# Tuning a nanobody against a Uliginosibacterium response regulator

The target was a response regulator transcription factor from Uliginosibacterium, possibly just one domain of it: MGKRILIVDDDSKIASSIEFLLRREGHDVEVVTSASDAIECVEEFWPALAFVATHLPDRDGYELCAALRAIPTEAPPHLVLVSPAVDDAVKARGSAAGADDFVQYPLVTLELLARVRPILEK

The starting binder was a nanobody (VHH): EVKLVESGGGLVQPGGSLRLSCAASGSISSFKYVGWYRQTPGKQRDLVADILRLNVAFYGDSVKGRFTISRDNTKNTVYLQMNSLKPEDTAVYYCYGKDKNNNEYWGQGTQVTVSS

In silico complex, binder last:
């Protein structure tokens, strides 16, 4: 069954690549380009999976990740940070903010799908 | 059209506290965010704090742990509790909001002066 997926990234190439793949898998995908739009979006579109870019135009993506984790819910989303580099500092900061996983771009289609399918099939 | 009116500014000693209020002339419940900027002479306005939907709040680095933003949608009012005030917090504080249609609203500002 289709799942709700949120993509928070102002880089249209990255966002479109993820969106295209997951829509083809039959999922409902919403793309927003800012932290404030993400918070507005999740009020009516609560995601099973969210991709959050570490850099956003209005807020720090790590702070958005922490804010999403802090929203009370019976259905916690799987939170994935998207970054041009995924080194130890990014992992430490992201884990402290409540991220479940990390994706480095440029994206590899088969790796992305292998990573997210087990989460979405539950 | 929504108007924002600040109150609660004034003179306070270092280490003291103030509570700013921003009264809105209309509903702010659907705003994307509402909050506070401040400006010292000769500098640009800096974000102090804002509060988004779902009561998500963000703070500027220099005020984290000392300031708390909150809102009361039934009174259409936003509050900024400022504790452990420092001389560096001296500024004009402006209430600011952006509605769901991206219209921006600014208050007139209220002076906060932290001095012994």
């Amino acid at each position: 069954m289709g799942k709700r997926i949120l993509i928070v990234d102002d880089d249209s190439k990255i966002a479109s690549s993820i969106e295209f793949l997951l829509r083809r898998e039959g999922h409902d995908v919403e793309v927003v380009t800012s932290a404030s739009d993400a918070i507005e979006c999740v009020e009516e579109f609560w995601p099973a999976l969210a991709f959050v870019a570490t850099h956003l135009p209005d807020r720090d993506g790590y702070e958005l990740c922490a804010a999403l984790r802090a929203i009370p819910t019976e259905a916690p989303p799987h939170l994935v940070l998207v970054s041009p580099a995924v080194d130890d500092a990014v992992k430490a900061r992201g884990s402290a903010a409540g991220a479940d996983d990390f994706v480095q771009y440029p994206l590899v289609t088969l790796e992305l799908l292998a990573r997210v399918r087990p989460i979405l099939e539950k | 059209e929504v108007k924002l009116v600040e109150s609660g500014g004034g003179l306070v000693q270092p280490g003291g506290s103030l509570r700013l209020s921003c009264a809105a002339s209309g509903s702010i419940s659907s705003f994307k965010y509402v909050g506070w900027y401040r400006q010292t002479p000769g500098k640009q306005r800096d974000l102090v704090a804002d509060i988004l939907r779902l009561n998500v709040a963000f703070y500027g680095d220099s005020v984290k742990g000392r300031f708390t933003i909150s809102r009361d949608n039934t009174k259409n009012t936003v509050y900024l509790q400022m504790n452990s005030l420092k001389p560096e917090d001296t500024a004009v504080y402006y209430c600011y909001g952006k509605d769901k249609n991206n219209n921006e609203y600014w208050g007139q500002g209220t002076q906060v002066t932290v001095s012994s």

Residues are numbered sequentially along each chain, not by an antibody scheme. Nothing was tested at the bench, so all structures and effects on binding here are predictions.

The site was mostly helical. One stretch of the target presented Ala35, Ser36, Ile39 and Val42 alongside the acidic Glu40 and Glu43. Another contributed Glu63 and Ala67, with Arg59 and Ile71 in nearby loops. The nanobody met this mixed nonpolar and charged surface mainly through CDR2, with help from CDR1 and the framework. Each step changed the current lead, the best design up to that point, and was compared with it.

## Step 1: Lys100Arg

Lys100, in the binder's CDR3, had no lasting contact with the target. With arginine there, the design scored about level with the starting nanobody, which remained the lead.

Arg100 reached the target's Glu40 and formed a salt bridge, yet this brought no clear gain. Exposed ion pairs often add little, because water already accommodates both charges well.

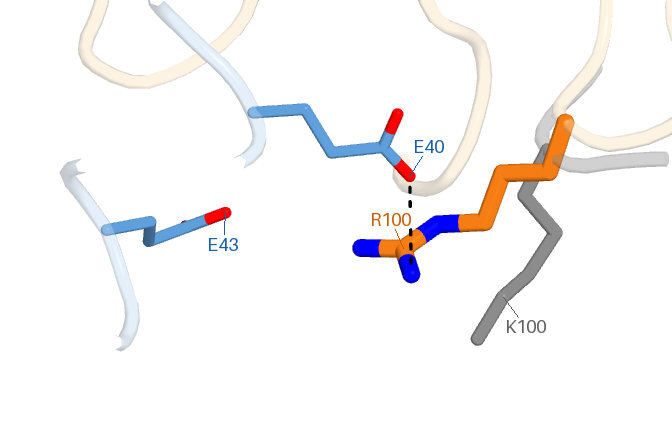
Lys100Arg near the target's Glu40 and Glu43, with the old side chain in gray, the new one in orange and target residues in blue. These views use one predicted model apiece and draw its polar contacts as dashes; only those that persist from model to model count as bonds in the text.

## Step 2: Phe58Arg

The binder's Phe58, in CDR2, rested against the target's Arg59 and Glu63. Predicted affinity was far lower after the swap, and the change was dropped.

No reliable binding pose emerged. Arginine could in principle pair with Glu63, but it probably suffered from losing the aromatic ring and bringing positive charge close to Arg59.

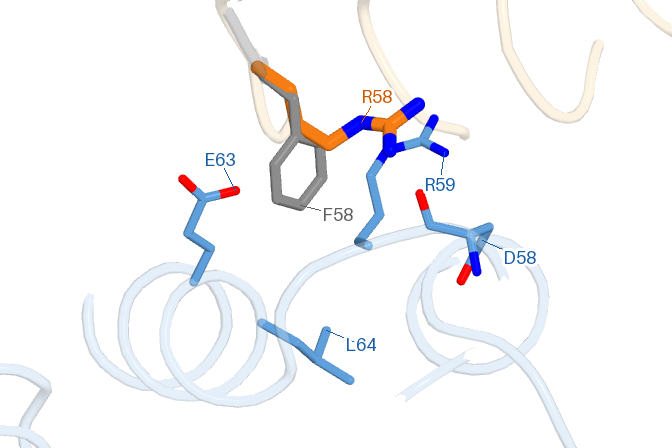
Phe58Arg laid onto the earlier design's pose, with the target's Asp58, Arg59, Glu63 and Leu64.

## Step 3: Tyr33Lys + Leu52Phe

Tyr33 in CDR1 touched the target's Ser36, while Leu52 in CDR2 lay against Ser36 and Ile39. The pair of changes scored above the starting design and became the current lead.

Lys33 hydrogen-bonded to Ser36 and formed a salt bridge with Glu40. Phe52 kept leucine's contacts and extended to Glu40. The binder's Phe58 also settled against Ala35, Ile39 and Ala67, although its Asp50 lost a salt bridge to the target's Arg59. Better charge matching and fuller nonpolar packing may both have helped, but this step could not divide the credit.

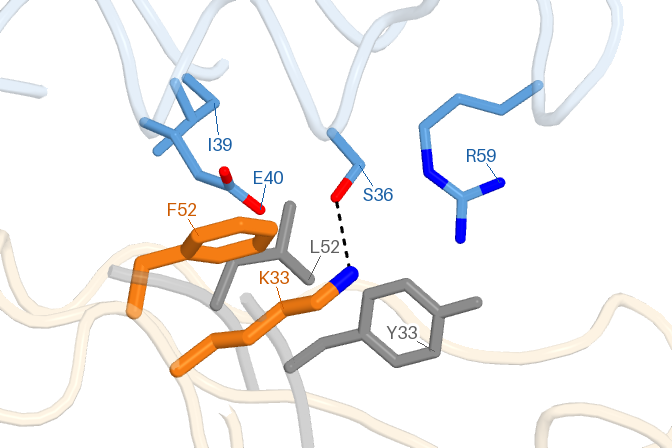
Tyr33Lys + Leu52Phe with the target's Ser36, Ile39, Glu40 and Arg59.

## Step 4: Ala57Thr

Ala57 sat in CDR2 without any consistent target contact. Threonine raised the predicted affinity, and this variant took over as the current lead.

Thr57 made no consistent contact either, and the binder's Tyr59 lost a backbone hydrogen bond to the target's Arg59, so the contacts did not explain the gain. One possibility is that threonine, which favors extended backbones, steadied the segment between Val56 and Phe58.

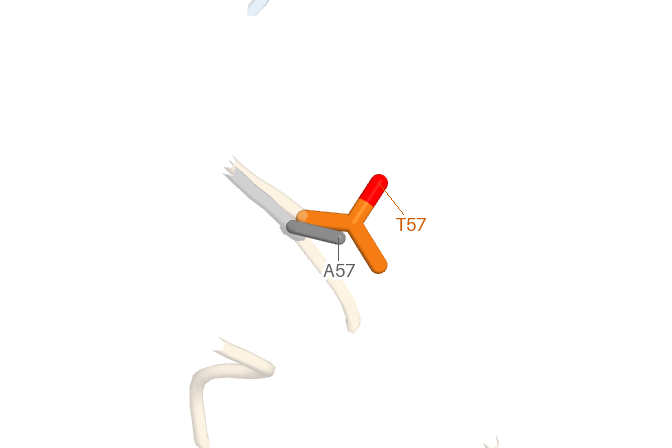
Ala57Thr, with no target residue close enough to be drawn.

## Step 5: Leu54Ile

Leu54 in CDR2 leaned on the target's Glu43. The isoleucine version scored about the same as the current lead, so leucine stayed.

Ile54 touched Ile39 as well as Glu43. The binder's Arg53 gained a salt bridge to Glu44, while its Asp61 came near the like-charged Glu63. These shifts may have offset each other, or two similarly sized nonpolar residues may simply have served equally well.

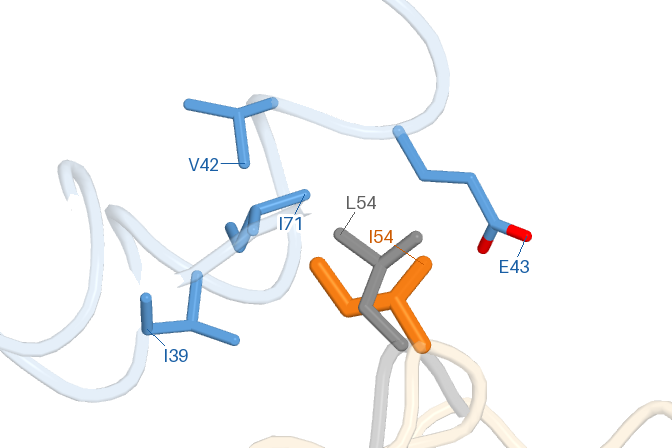
Leu54Ile beside the target's Ile39, Val42, Glu43 and Ile71.

## Step 6: Val56Arg

The binder's Val56, also in CDR2, nestled against the target's Ile39 and Ile71. Arginine put the design far below the current lead and was discarded.

The complex could not be modelled with confidence. A long, charged side chain was probably a poor fit between isoleucines, which offer nothing to compensate a charge stripped of water.

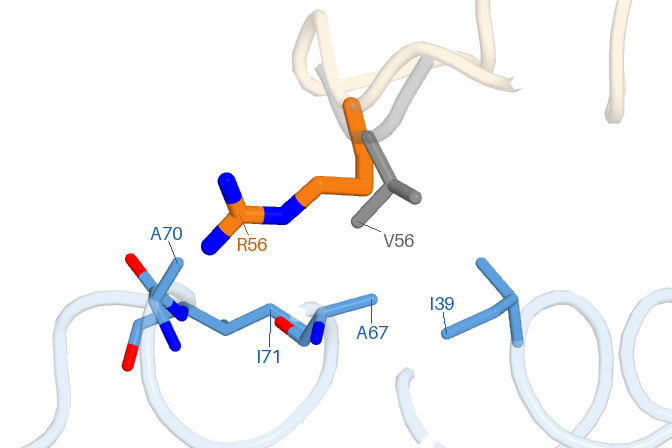
Val56Arg laid onto the earlier design's pose, among the target's Ile39, Ala67, Ala70 and Ile71.

## Step 7: Phe52Ser + Leu54Ala

In the current lead, Phe52 covered the target's Ser36, Ile39 and Glu40, and Leu54 met Glu43. Shrinking both gave a much lower predicted affinity, and neither change was kept.

The variant had no dependable pose. Together the changes removed much of CDR2's nonpolar surface, likely leaving too little to sit against the helix.

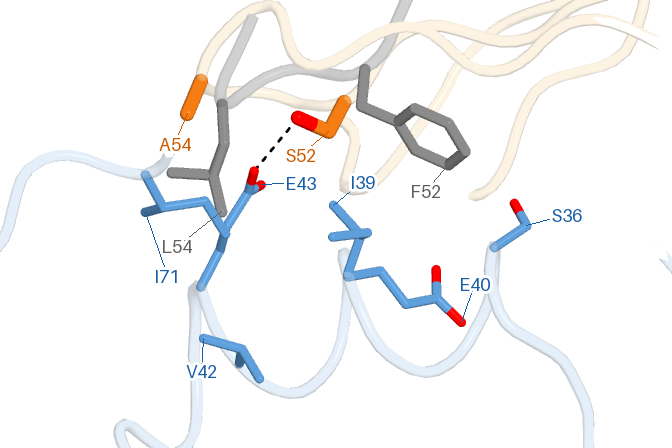
Phe52Ser + Leu54Ala with the target's Ser36, Ile39, Glu40, Val42, Glu43 and Ile71.

## Step 8: Lys32Gly

Lys32 in CDR1 lay along the target's Glu40. The glycine variant scored below the current lead, and lysine was retained.

Gly32 only grazed Glu40. The binder's Lys33 lost its salt bridge to that residue, and Lys98 in CDR3 stopped resting against it, gaining a salt bridge to the target's Asp37. Removing the side chain, and perhaps loosening the loop, seemed to disturb the whole lysine cluster around Glu40.

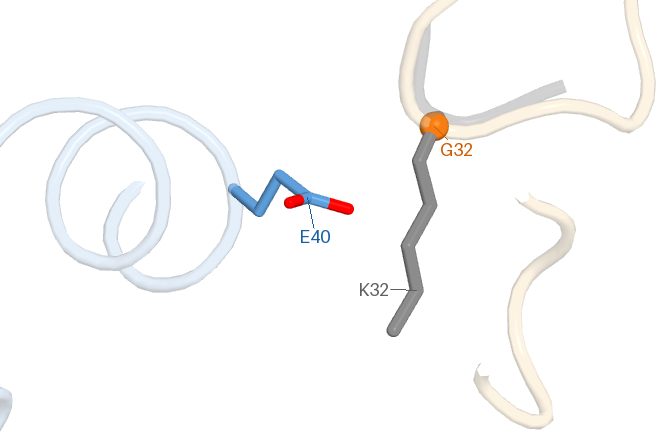
Lys32Gly next to the target's Glu40.

## Step 9: Leu54Ala

This step changed only Leu54, the binder residue resting on the target's Glu43. Predicted affinity was lower, and the current lead stood.

Ala54 still touched Glu43, added a backbone hydrogen bond to it and reached Ile71. Those contacts did not account for the decline, though alanine presumably buried less nonpolar surface. Since this change alone was milder than the pair in step 7, Phe52Ser probably contributed to that larger loss.

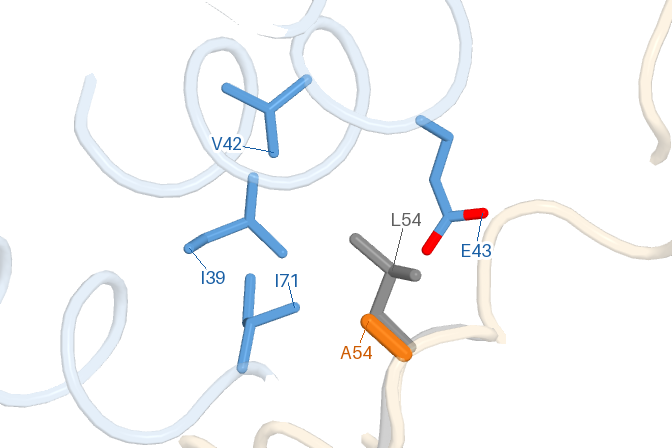
Leu54Ala with the target's Ile39, Val42, Glu43 and Ile71.

## Step 10: Leu54Arg + Phe58Asn

Leu54 contacted the target's Glu43, and Phe58 spanned Ala35, Ile39, Arg59 and Ala67. The double variant scored well below the current lead and was set aside.

No convincing pose was found. Losing the Phe58 ring was a plausible cause, as in step 2, but Arg54 could also have fitted badly beside the target's nonpolar residues.

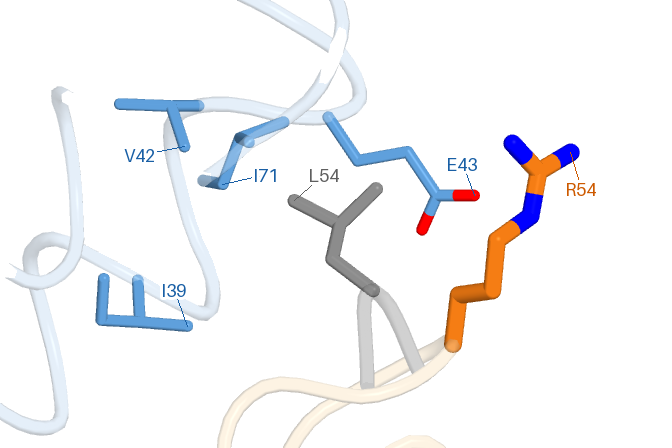
Leu54Arg laid onto the earlier design's pose, with the target's Ile39, Val42, Glu43 and Ile71.

## Step 11: Phe52Met

The ring of the binder's Phe52 lay across the target's Ser36, Ile39 and Glu40. With methionine in its place, predicted affinity fell sharply, so phenylalanine stayed.

Met52 touched Ala35, Ser36 and Ile39, but not Glu40. The binder's Lys33 lost its bonds to Ser36 and Glu40 and ended up near the like-charged Arg59, while Phe58 left Ala35. New salt bridges from Lys32 to Asp37 and Glu40 did not make up the difference. The flexible methionine apparently could not hold its neighbors in place as the ring had.

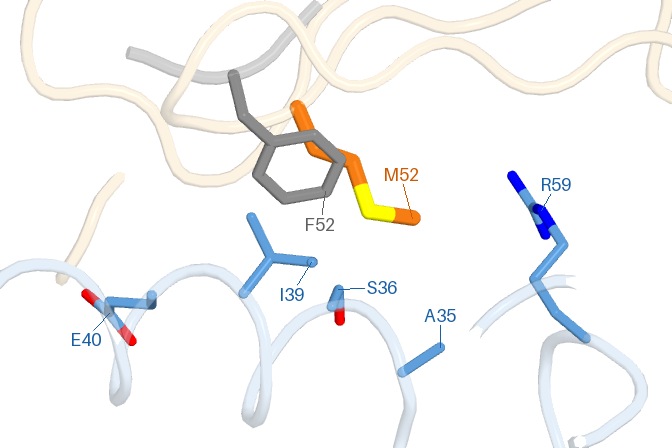
Phe52Met with the target's Ala35, Ser36, Ile39, Glu40 and Arg59.

## Step 12: Lys33Asn + Leu54Phe

The binder's Lys33 bonded to the target's Ser36 and Glu40, while Leu54 sat on Glu43. This combination landed far below the current lead and went no further.

Asn33 merely brushed Ser36 and Arg59, and Phe54 touched Glu43 and Ile71. Phe52 lost Glu40, and Phe58 lost Ala35 and Ala67. The binder's Leu47 and Asp50 engaged Arg59, and Lys32 paired with Asp37. The interface seemed to have shifted, whether from the missing lysine, the bulkier residue at 54 or both.

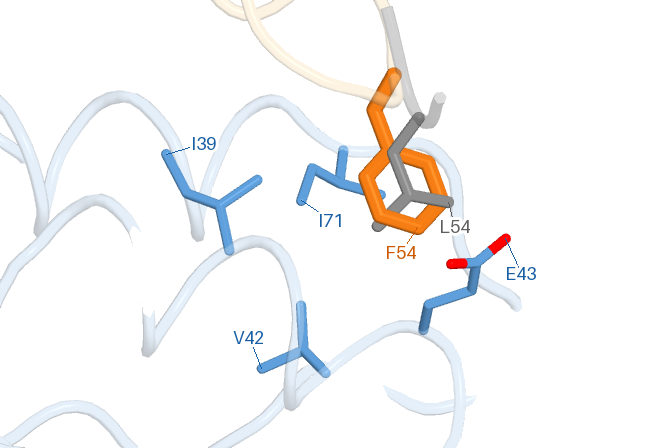
Leu54Phe beside the target's Ile39, Val42, Glu43 and Ile71.

## Step 13: Phe52Trp

Tryptophan offered a larger ring where the binder's Phe52 met the target's Ser36, Ile39 and Glu40. Predicted affinity was much lower, leaving the current lead in place.

Trp52 kept Ser36 and Ile39 but missed Glu40. As with methionine, Lys33 lost its bonds to Ser36 and Glu40, and Phe58 left Ala35. Salt bridges formed from Lys32 to Glu40 and from Asp50 to Arg59. That both replacements upset the same neighbors suggested that phenylalanine's particular shape mattered more than being nonpolar or aromatic.

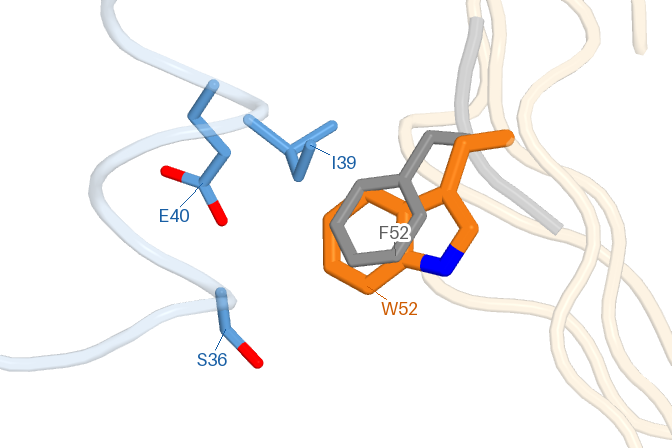
Phe52Trp against the target's Ser36, Ile39 and Glu40.

## Step 14: Lys100Arg

The change from step 1 was repeated on the current lead, where Lys100 still had no stable target contact. Predicted affinity was essentially unchanged, and lysine remained.

This time Arg100 formed a salt bridge with the target's Glu44. A different partner with the same result suggested a mobile side chain at the edge of the interface.

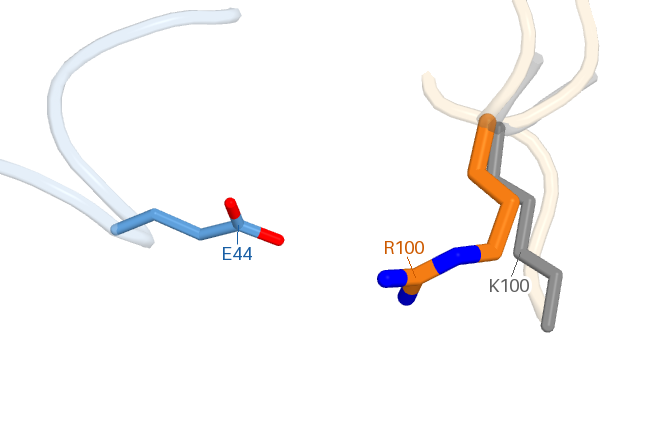
Lys100Arg with the target's Glu44.

## Step 15: Lys32Asn + Leu54Glu

The binder's Lys32 and Leu54 lay against the target's Glu40 and Glu43, respectively. Replacing both sent the design far below the current lead, and the pair was rejected.

Its pose was too uncertain to yield contacts. The changes removed a positive charge and added a negative one opposite an acidic helix, so poorer charge matching was a likely cause, though their separate shares were unknown.

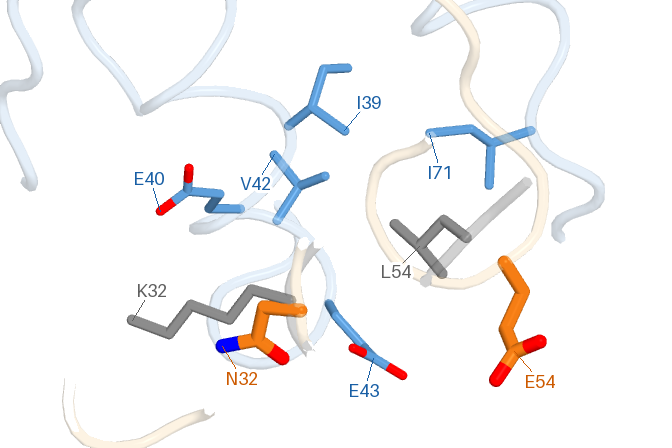
Lys32Asn + Leu54Glu laid onto the earlier design's pose, with the target's Ile39, Glu40, Val42, Glu43 and Ile71.

## Step 16: Ser30Asn

Ser30 in CDR1 made no regular contact with the target. The asparagine variant scored on a par with the current lead and was not adopted.

Asn30 also stayed clear of the target, consistent with a neutral exchange of small polar residues outside the interface.

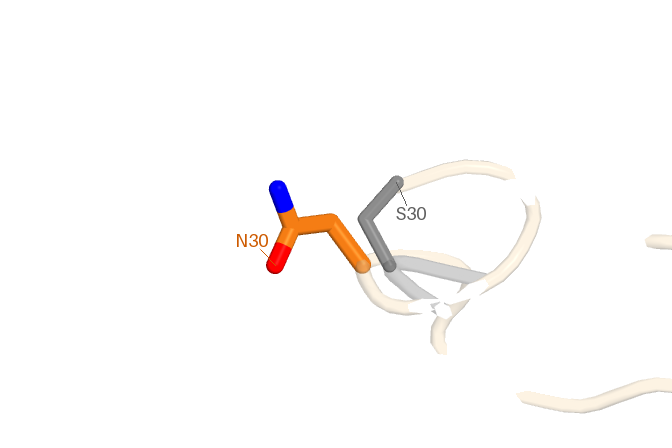
Ser30Asn, with no target residue near enough to be shown.

## What this target wants

The best design came from step 4 and carried Tyr33Lys + Leu52Phe + Ala57Thr. It scored far above the starting nanobody, and its interface was predicted with confidence.

Its sequence was: EVKLVESGGGLVQPGGSLRLSCAASGSISSFKKVGWYRQTPGKQRDLVADIFRLNVTFYGDSVKGRFTISRDNTKNTVYLQMNSLKPEDTAVYYCYGKDKNNNEYWGQGTQVTVSS

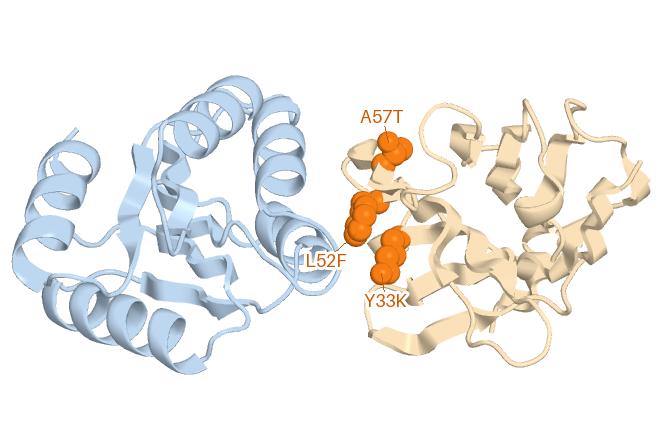
The whole final complex, with the target in pale blue, the binder in pale orange and side chains that differ from the start as orange spheres.

The predictions favored a nonpolar CDR2 center around the target's Ile39. That meant phenylalanine at binder position 52, the Phe58 ring over Ala35, Ile39, Arg59 and Ala67, and a compact nonpolar Val56 against Ile39 and Ile71. Position 54 did best with leucine or isoleucine, and threonine was preferred to alanine at 57 for reasons that stayed unclear.

Around that center, the favored design set positive charges against the target's glutamates: Lys32, Lys33 and Lys98 at Glu40, Arg53 at Glu43 and Lys64 at Glu63. Of these, only Lys32 was changed on its own, and Arg53, Lys64 and Lys98 were never varied.

The predictions argued against arginine at 56 or 58, methionine or tryptophan at 52, and trimming away the side chains at 32 or 54. An acidic residue at 54 was suspect too, although it was tried only in combination. Extra salt bridges at the rim offered no clear benefit, and never made up for disturbing the fit around Phe52, Phe58 and Lys33.